# Mutations in an antibody Fv modelled against PqqD

The target was coenzyme PQQ synthesis protein D (PqqD) from Anaeroplasma.

Target sequence: MPLKDNFIFKEVQEEYMIVPLFNGNVNMSKVFNLNETGAFIIKKLKEKDDIEYVVDEMFKEYDADKELLRSDIKAFIEELKKRGFYE

Starting Fv (heavy chain H: and light chain L:, each numbered sequentially): VH: QVQLQESGPGLVKPSQTLSLSCTVSGGSIIRLYLLWSWIRQYPGKGLEWIGYIYISDRTYYNPSLKSRITISQHTSENQFSLKLNSVTVADTAVYYCARVDHSDGENSGFDIWGQGTMVTVSS VL: QSVLTQPPSASGSPGQSVTISCTGTSSDIGQYSFVSWYQHHPGKAPKLIISENSKRPSGVPDRFSGSKSGNTASLTVSGLQAEDEAEYYCSSYAGSRAYVFGGGTKLTVL

Structure prediction before any mutation:
Amino acid sequence: MPLKDNFIFKEVQEEYMIVPLFNGNVNMSKVFNLNETGAFIIKKLKEKDDIEYVVDEMFKEYDADKELLRSDIKAFIEELKKRGFYE
Amino acid sequence: QVQLQESGPGLVKPSQTLSLSCTVSGGSIIRLYLLWSWIRQYPGKGLEWIGYIYISDRTYYNPSLKSRITISQHTSENQFSLKLNSVTVADTAVYYCARVDHSDGENSGFDIWGQGTMVTVSS
Amino acid sequence: QSVLTQPPSASGSPGQSVTISCTGTSSDIGQYSFVSWYQHHPGKAPKLIISENSKRPSGVPDRFSGSKSGNTASLTVSGLQAEDEAEYYCSSYAGSRAYVFGGGTKLTVL
Repeated sequence: MPLKDNFIFKEVQEEYMIVPLFNGNVNMSKVFNLNETGAFIIKKLKEKDDIEYVVDEMFKEYDADKELLRSDIKAFIEELKKRGFYE
Repeated sequence: QVQLQESGPGLVKPSQTLSLSCTVSGGSIIRLYLLWSWIRQYPGKGLEWIGYIYISDRTYYNPSLKSRITISQHTSENQFSLKLNSVTVADTAVYYCARVDHSDGENSGFDIWGQGTMVTVSS
Repeated sequence: QSVLTQPPSASGSPGQSVTISCTGTSSDIGQYSFVSWYQHHPGKAPKLIISENSKRPSGVPDRFSGSKSGNTASLTVSGLQAEDEAEYYCSSYAGSRAYVFGGGTKLTVL
């Protein structure tokens, strides 16, 4: 399930956001603000669009069970689908 | 249904440390997108955000209070706590614990609150 | 001390509309920050009624609406009912991962 390219991921001074593109223009009214963990997921999905890869990478960084991480990562991907950023 | 409940002493003497706990029921505190927060309300005045903690003990504190605050998770009890050092009468307030859910964006507010606990700082 | 400025009081008659303002500096309320609003009845926990400037959580009546323009957010309560008599607080999540609150507005339903 591919991550789409209809957005820009921005990181400015520890603020993270997905900015949608519409006809080549940014849409600031529909910005999807992310916390540190959401930003981490996006960065890893851009490296490799594979849920288990993201789980393994998050497990190295966060003190949590892989089953919890997998569940939360899947929920985040569902949110991306709702917003039209993921197939 | 997730619920939050504050507990701790209602009276603290000046210069002591205020210690409060928040018990979370109906859900785990260990989630990627849940921030566990402390907020206080002065008598007859507005709300002040104290700080929050989330996964792997990551914390952010109100800069005006940062030097006196410690927020901790106690995962085996499904609780988080606030310690506020060197209290004065100015720290008298109702203290709330509250949750922020960032699973659908970092622009969410505090969606679940405890009932609050009154803390009086007095000799 | 509140960082965001709200009027200390507001009032309206049943069925009318009231708008409560919430103003900050550009770093507290700006293009990229998001405002939420809370209803607080005495003796109860605060309740989130608006998030993301204008989004109503599930279960919040559609007579509550929010907006943001420049450095000012607004909460509008239309079709006022007696139960709307409460304190209303705005909050903003802006840079540095900090939350700031307004001083609160006491809404009286006449």

All structures and outcomes came from computation, and none from an assay.

Variant 1. The first mutation was H:tyrosine 54 to methionine, in CDR-H2, where the tyrosine hydrogen-bonded to target Glu36. Predicted affinity decreased sharply relative to the starting design, which remained the incumbent. The complex could not be modelled reliably. Methionine lacks both the hydroxyl and the rigid ring, and either may have mattered.

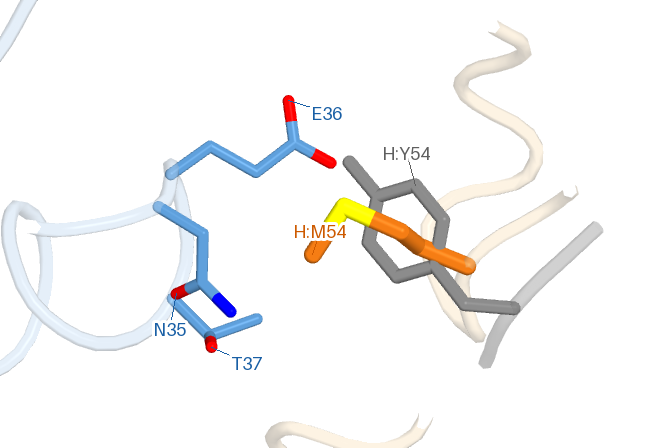
H:tyrosine 54 to methionine beside target Asn35, Glu36 and Thr37, with the old side chain gray, the new one orange and the target blue. Dashes in these pictures mark polar contacts in a single prediction; a bond that most other predictions lack is treated as absent in the text.

Variant 2. H:leucine 32 to isoleucine (CDR-H1) was combined with H:serine 56 to alanine (CDR-H2). The leucine packed against target Thr37, Met58, Leu69 and Asp72, its backbone bonding to Thr37 and Asp72, while the serine hydrogen-bonded to the target Asp63 backbone. The pair was predicted to impair binding and was dropped. No dependable pose emerged; altered branching, the missing hydroxyl or both could have been responsible.

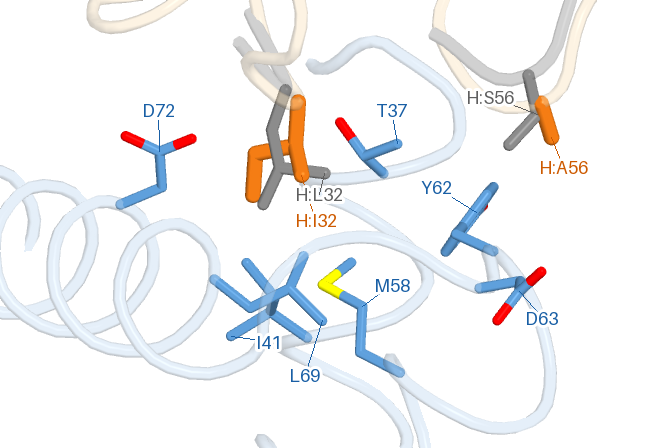
H:leucine 32 to isoleucine and H:serine 56 to alanine, with target Thr37, Met58, Asp63, Leu69 and Asp72.

Variant 3. L:phenylalanine 34 to tyrosine changed a CDR-L1 ring that rested on target Asn33. Predicted affinity was essentially unchanged, and the incumbent stayed. The tyrosine only grazed target Val31 and Asn33, so its hydroxyl apparently found no useful partner.

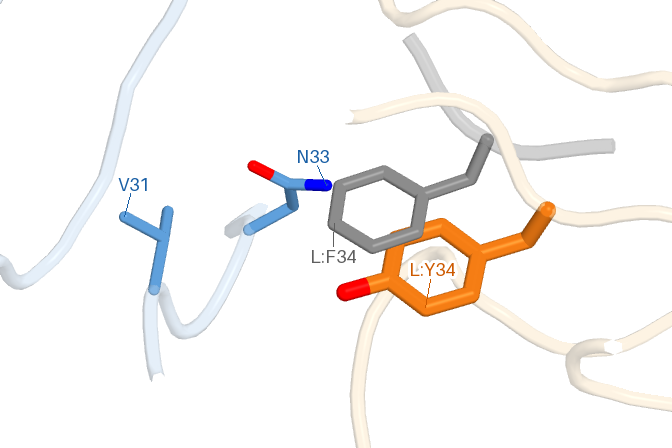
L:phenylalanine 34 to tyrosine, with target Val31 and Asn33.

Variant 4. H:tyrosine 33 to phenylalanine removed the hydroxyl from a CDR-H1 ring lying against target Asp72 and Phe76. The mutation was computed to be strongly favorable, and this variant became the incumbent. The new ring packed against target Asn35, Gly38, Ile41 and Phe76, while L:Phe34 loosened from target Asn33. Without a polar group to bury, the ring probably settled more easily into the largely nonpolar site between helices.

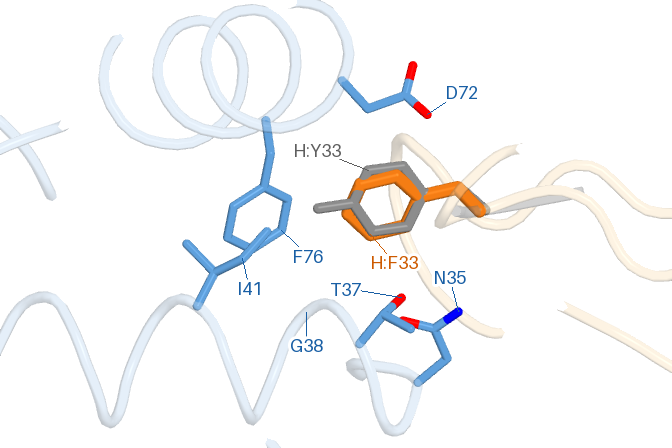
H:tyrosine 33 to phenylalanine, with target Asn35, Gly38, Ile41, Asp72 and Phe76.

Variant 5. L:phenylalanine 34 to tyrosine was tested on the new incumbent, in which the phenylalanine scarcely reached target Asn33. The computed effect was neutral, and the mutation was not kept. Contact with target Val31 and Asn33 was marginal, consistent with a peripheral position.

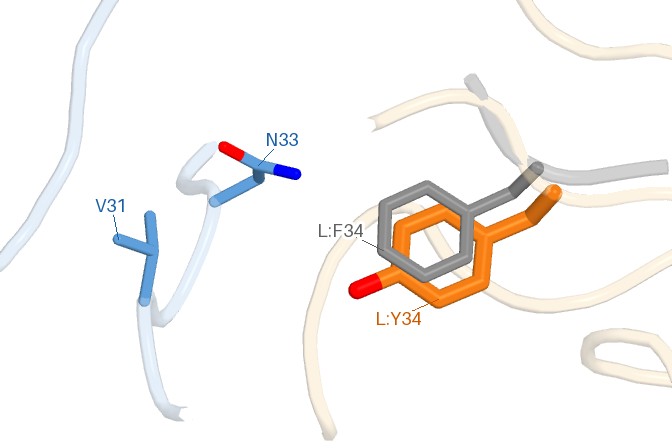
L:phenylalanine 34 to tyrosine near target Val31 and Asn33.

Variant 6. H:phenylalanine 33 to valine replaced the ring contacting target Asn35, Gly38, Ile41 and Phe76. Predicted affinity was much lower, and phenylalanine was retained. The placement of the Fv became uncertain. Valine is nonpolar but presumably too short to fill the site.

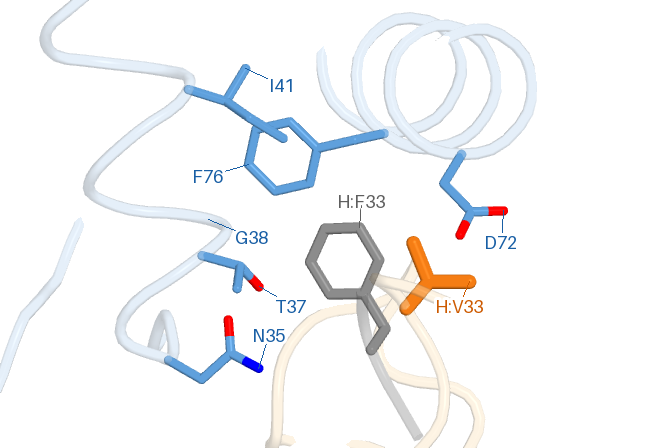
H:phenylalanine 33 to valine, with target Asn35, Gly38, Ile41 and Phe76.

Variant 7. H:isoleucine 30 to valine shortened a CDR-H1 side chain that touched target Ala64 in the incumbent. Binding was predicted to stay about the same, and the mutation was set aside. Valine preserved that contact, although H:Ser56 stopped packing against target Tyr62. The extra carbon of isoleucine seemed dispensable.

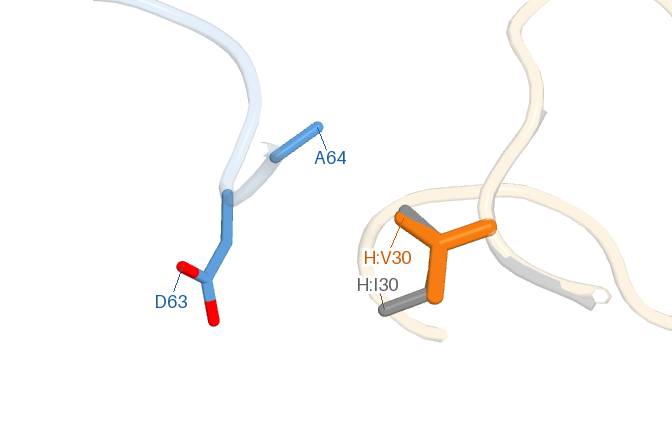
H:isoleucine 30 to valine, with target Asp63 and Ala64.

Variant 8. In CDR-L1, L:tyrosine 32 to phenylalanine altered a ring packed against target Met28. Predicted affinity hardly moved, leaving the incumbent in place. Phenylalanine made the same contact, suggesting that the hydroxyl contributed little. Elsewhere, H:Glu106 approached the similarly charged target Glu15.

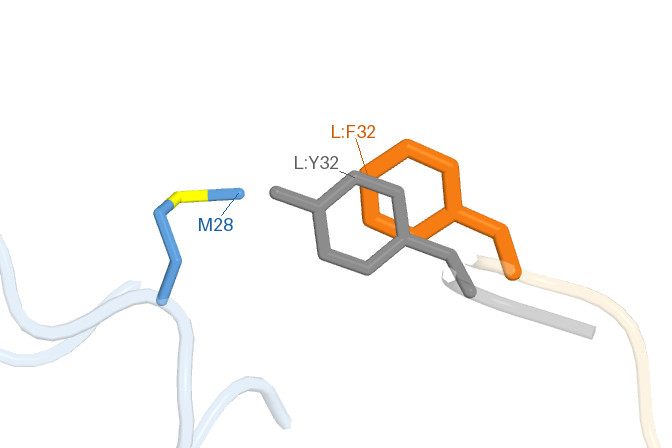
L:tyrosine 32 to phenylalanine, with target Met28.

Variant 9. L:arginine 97 to leucine, in CDR-L3, replaced a side chain hydrogen-bonded to the backbone of target Glu14. It was computed to be unfavorable and was discarded. Leucine only brushed Glu14, and H:Glu106 exchanged its contacts with target Asn33 for a salt bridge to target Arg83. A long, positive hydrogen-bond donor likely suited this acidic stretch better than a nonpolar group.

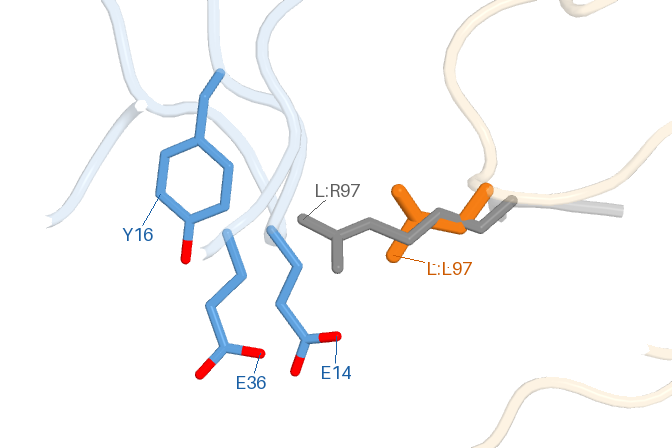
L:arginine 97 to leucine, with target Glu14, Tyr16 and Glu36.

Variant 10. H:phenylalanine 33 to proline returned to the ring seated against target Asn35, Gly38, Ile41 and Phe76. The mutation was predicted to impair binding severely, so the incumbent stood. No trustworthy arrangement of the complex was obtained. Like valine, proline probably left the site underfilled, and it may also have distorted the loop.

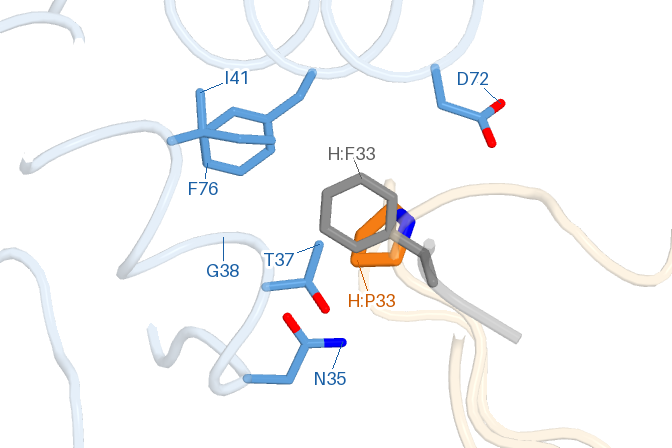
H:phenylalanine 33 to proline, with target Asn35, Gly38, Ile41 and Phe76.

Variant 11. H:leucine 35 to glutamate (CDR-H1) was paired with H:glutamate 106 to lysine (CDR-H3). The leucine grazed target Asn35; the original glutamate packed along target Asn33, Leu34 and Asn35 and made a backbone-to-backbone hydrogen bond with Asn33. Predicted affinity increased, and both mutations entered the incumbent. H:Glu35 remained marginal, and H:Lys106 lay near the like charge of target Arg83, so neither explained the gain directly. Other contacts shifted: H:Ile55 reached target Ala64, H:Arg58 bonded to the target Glu61 backbone, and H:Phe33 traded target Asn35 and Gly38 for Asp72. Neither mutation could be credited alone.

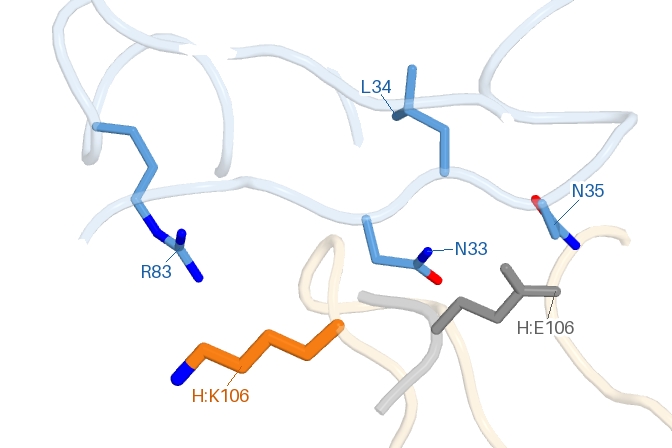
H:glutamate 106 to lysine, with target Asn33, Leu34, Asn35 and Arg83.

Variant 12. H:glycine 105 to leucine added a side chain in CDR-H3, where glycine made only a backbone-to-backbone hydrogen bond with target Asn33. This was predicted to improve binding and was carried forward. Leucine kept the bond and packed against target Phe32, Phe76, Glu79, Leu80 and Arg83, while L:Arg97 engaged target Glu14 and Tyr16. The gain plausibly came from filling a vacant hydrophobic pocket between a target loop and helix.

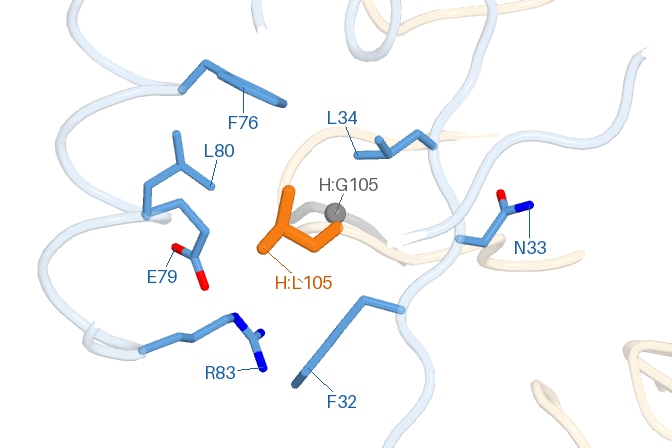
H:glycine 105 to leucine, with target Phe32, Asn33, Phe76, Glu79, Leu80 and Arg83.

Variant 13. H:serine 56 to asparagine enlarged a residue that packed against target Tyr62 and bonded to the target Asp63 backbone. Predicted affinity was lower, and serine stayed. Asparagine kept both contacts and added a bond to the target Glu61 backbone, but H:Arg58 lost its own bond there and H:Ile55 left target Ala64. The larger side chain may have gained its bond at its neighbors' expense.

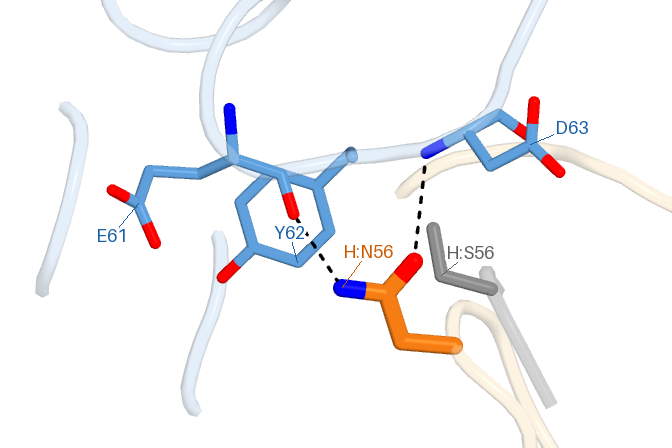
H:serine 56 to asparagine, with target Glu61, Tyr62 and Asp63.

Variant 14. H:leucine 105 to arginine put a charge on the residue surrounded by target Phe32, Phe76, Glu79, Leu80 and Arg83. Predicted affinity decreased steeply, and the variant was rejected. The arginine lost the packing and the backbone bond to target Asn33 and sat near target Arg83, while H:Asp104 lost its contacts with target Glu79 and Arg83. Charge repulsion and an emptied hydrophobic pocket were the likely causes.

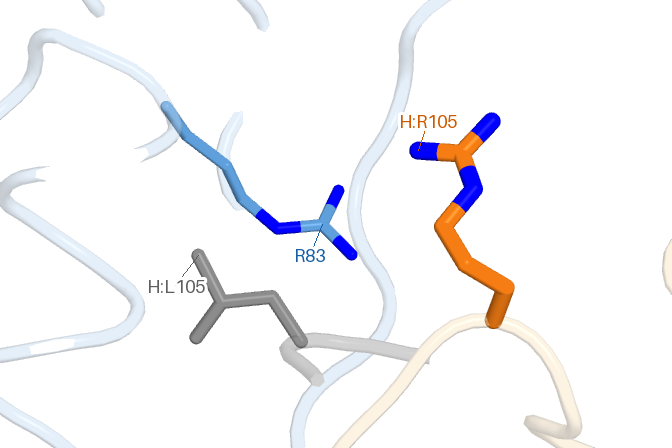
H:leucine 105 to arginine near target Arg83, with the old binder laid onto the new pose.

Variant 15. H:leucine 32 to phenylalanine was combined with H:isoleucine 55 to valine (CDR-H2). The leucine contacted target Thr37, Met58, Leu69 and Asp72, and the isoleucine target Tyr62 and Ala64. Together they were computed to be unfavorable, and neither was adopted. H:Phe32 additionally reached target Tyr62, Ala64 and Leu68, but H:Val55 held no stable contact, H:Phe33 left target Ile41 and H:Ser56 lost its bond to target Asp63. Crowding by the ring or the shortened side chain at H:55 could each have contributed.

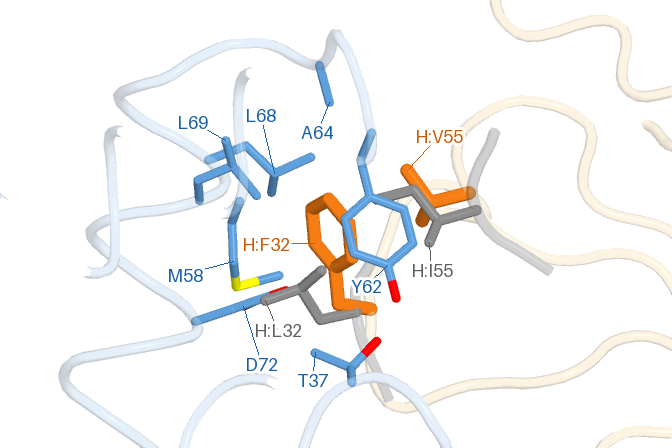
H:leucine 32 to phenylalanine and H:isoleucine 55 to valine, with target Thr37, Met58, Tyr62, Ala64, Leu68 and Leu69.

Variant 16. L:phenylalanine 34 to tyrosine was revisited with the phenylalanine once more packed against target Asn33. No clear change in affinity was predicted, and the incumbent was retained. Tyrosine now hydrogen-bonded to the Asn33 backbone and H:Asp104 formed a salt bridge with target Arg83, but L:Arg97 lost target Glu14 and Tyr16. As in the earlier backgrounds, the hydroxyl appeared to offer no net benefit.

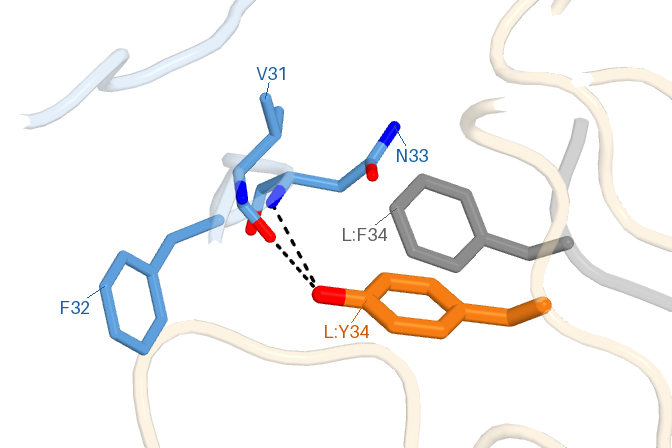
L:phenylalanine 34 to tyrosine, with target Val31, Phe32 and Asn33.

Variant 17. L:alanine 94 to arginine lengthened a CDR-L3 residue that only just reached target Glu15. Predicted affinity was comparable to the incumbent's, and alanine was kept. Despite its opposite charge, arginine formed no salt bridge with Glu15, possibly because it remained exposed to solvent.

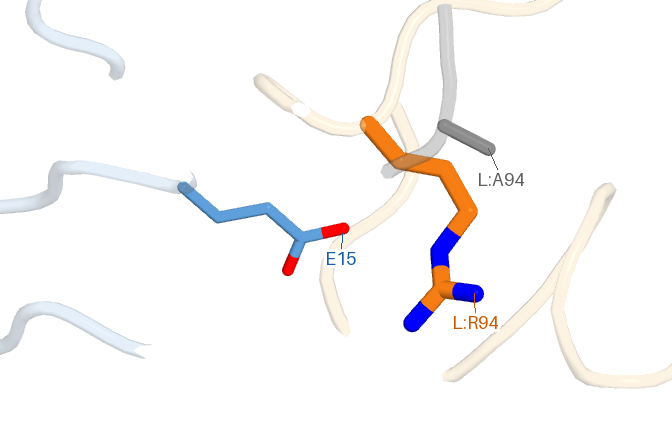
L:alanine 94 to arginine, with target Glu15.

The best design was variant 12, carrying H:tyrosine 33 to phenylalanine, H:leucine 35 to glutamate, H:glycine 105 to leucine and H:glutamate 106 to lysine. Its interface was modelled with confidence, and its predicted affinity was much higher than that of the starting design.

Final sequence: VH: QVQLQESGPGLVKPSQTLSLSCTVSGGSIIRLFLEWSWIRQYPGKGLEWIGYIYISDRTYYNPSLKSRITISQHTSENQFSLKLNSVTVADTAVYYCARVDHSDLKNSGFDIWGQGTMVTVSS VL: QSVLTQPPSASGSPGQSVTISCTGTSSDIGQYSFVSWYQHHPGKAPKLIISENSKRPSGVPDRFSGSKSGNTASLTVSGLQAEDEAEYYCSSYAGSRAYVFGGGTKLTVL

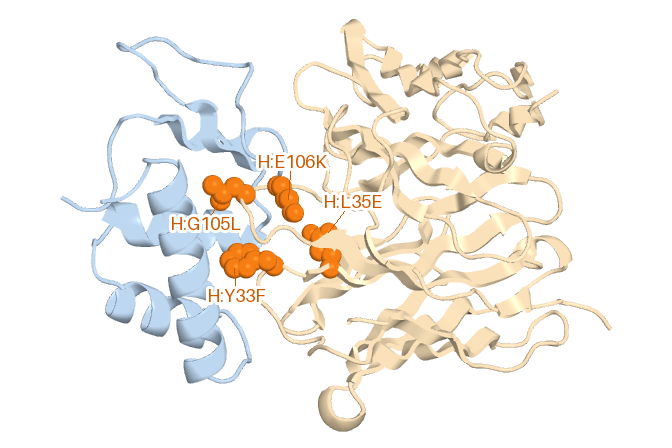
The final complex, with the target pale blue, the binder pale orange and side chains differing from the start as orange spheres.

Overall, the predictions favored nonpolar side chains of matching size on either side of target Phe76: phenylalanine at H:33, toward target Ile41, and leucine at H:105, toward target Phe32 and Leu80. They disfavored tyrosine, valine and proline at H:33, and glycine and especially arginine at H:105. H:Leu32 and H:Ile55 supplied further packing, although their replacements were tested only in pairs, as were H:Glu35 and H:Lys106.

Around this core, the predictions favored keeping the donors that met the acidic target surface: tyrosine at H:54 for Glu36, a small serine at H:56 for the Asp63 backbone and arginine at L:97 for the Glu14 backbone. H:Arg31 and H:Arg58 formed modelled salt bridges, to target Asp72 and to target Glu36 and Glu61 respectively, but were never varied. The substitutions tried at H:30, L:32, L:34 and L:94 made little difference. The main changes to avoid, by these predictions, were underfilling the nonpolar sites, placing polar or charged groups in them, and adding contacts that displaced neighboring ones.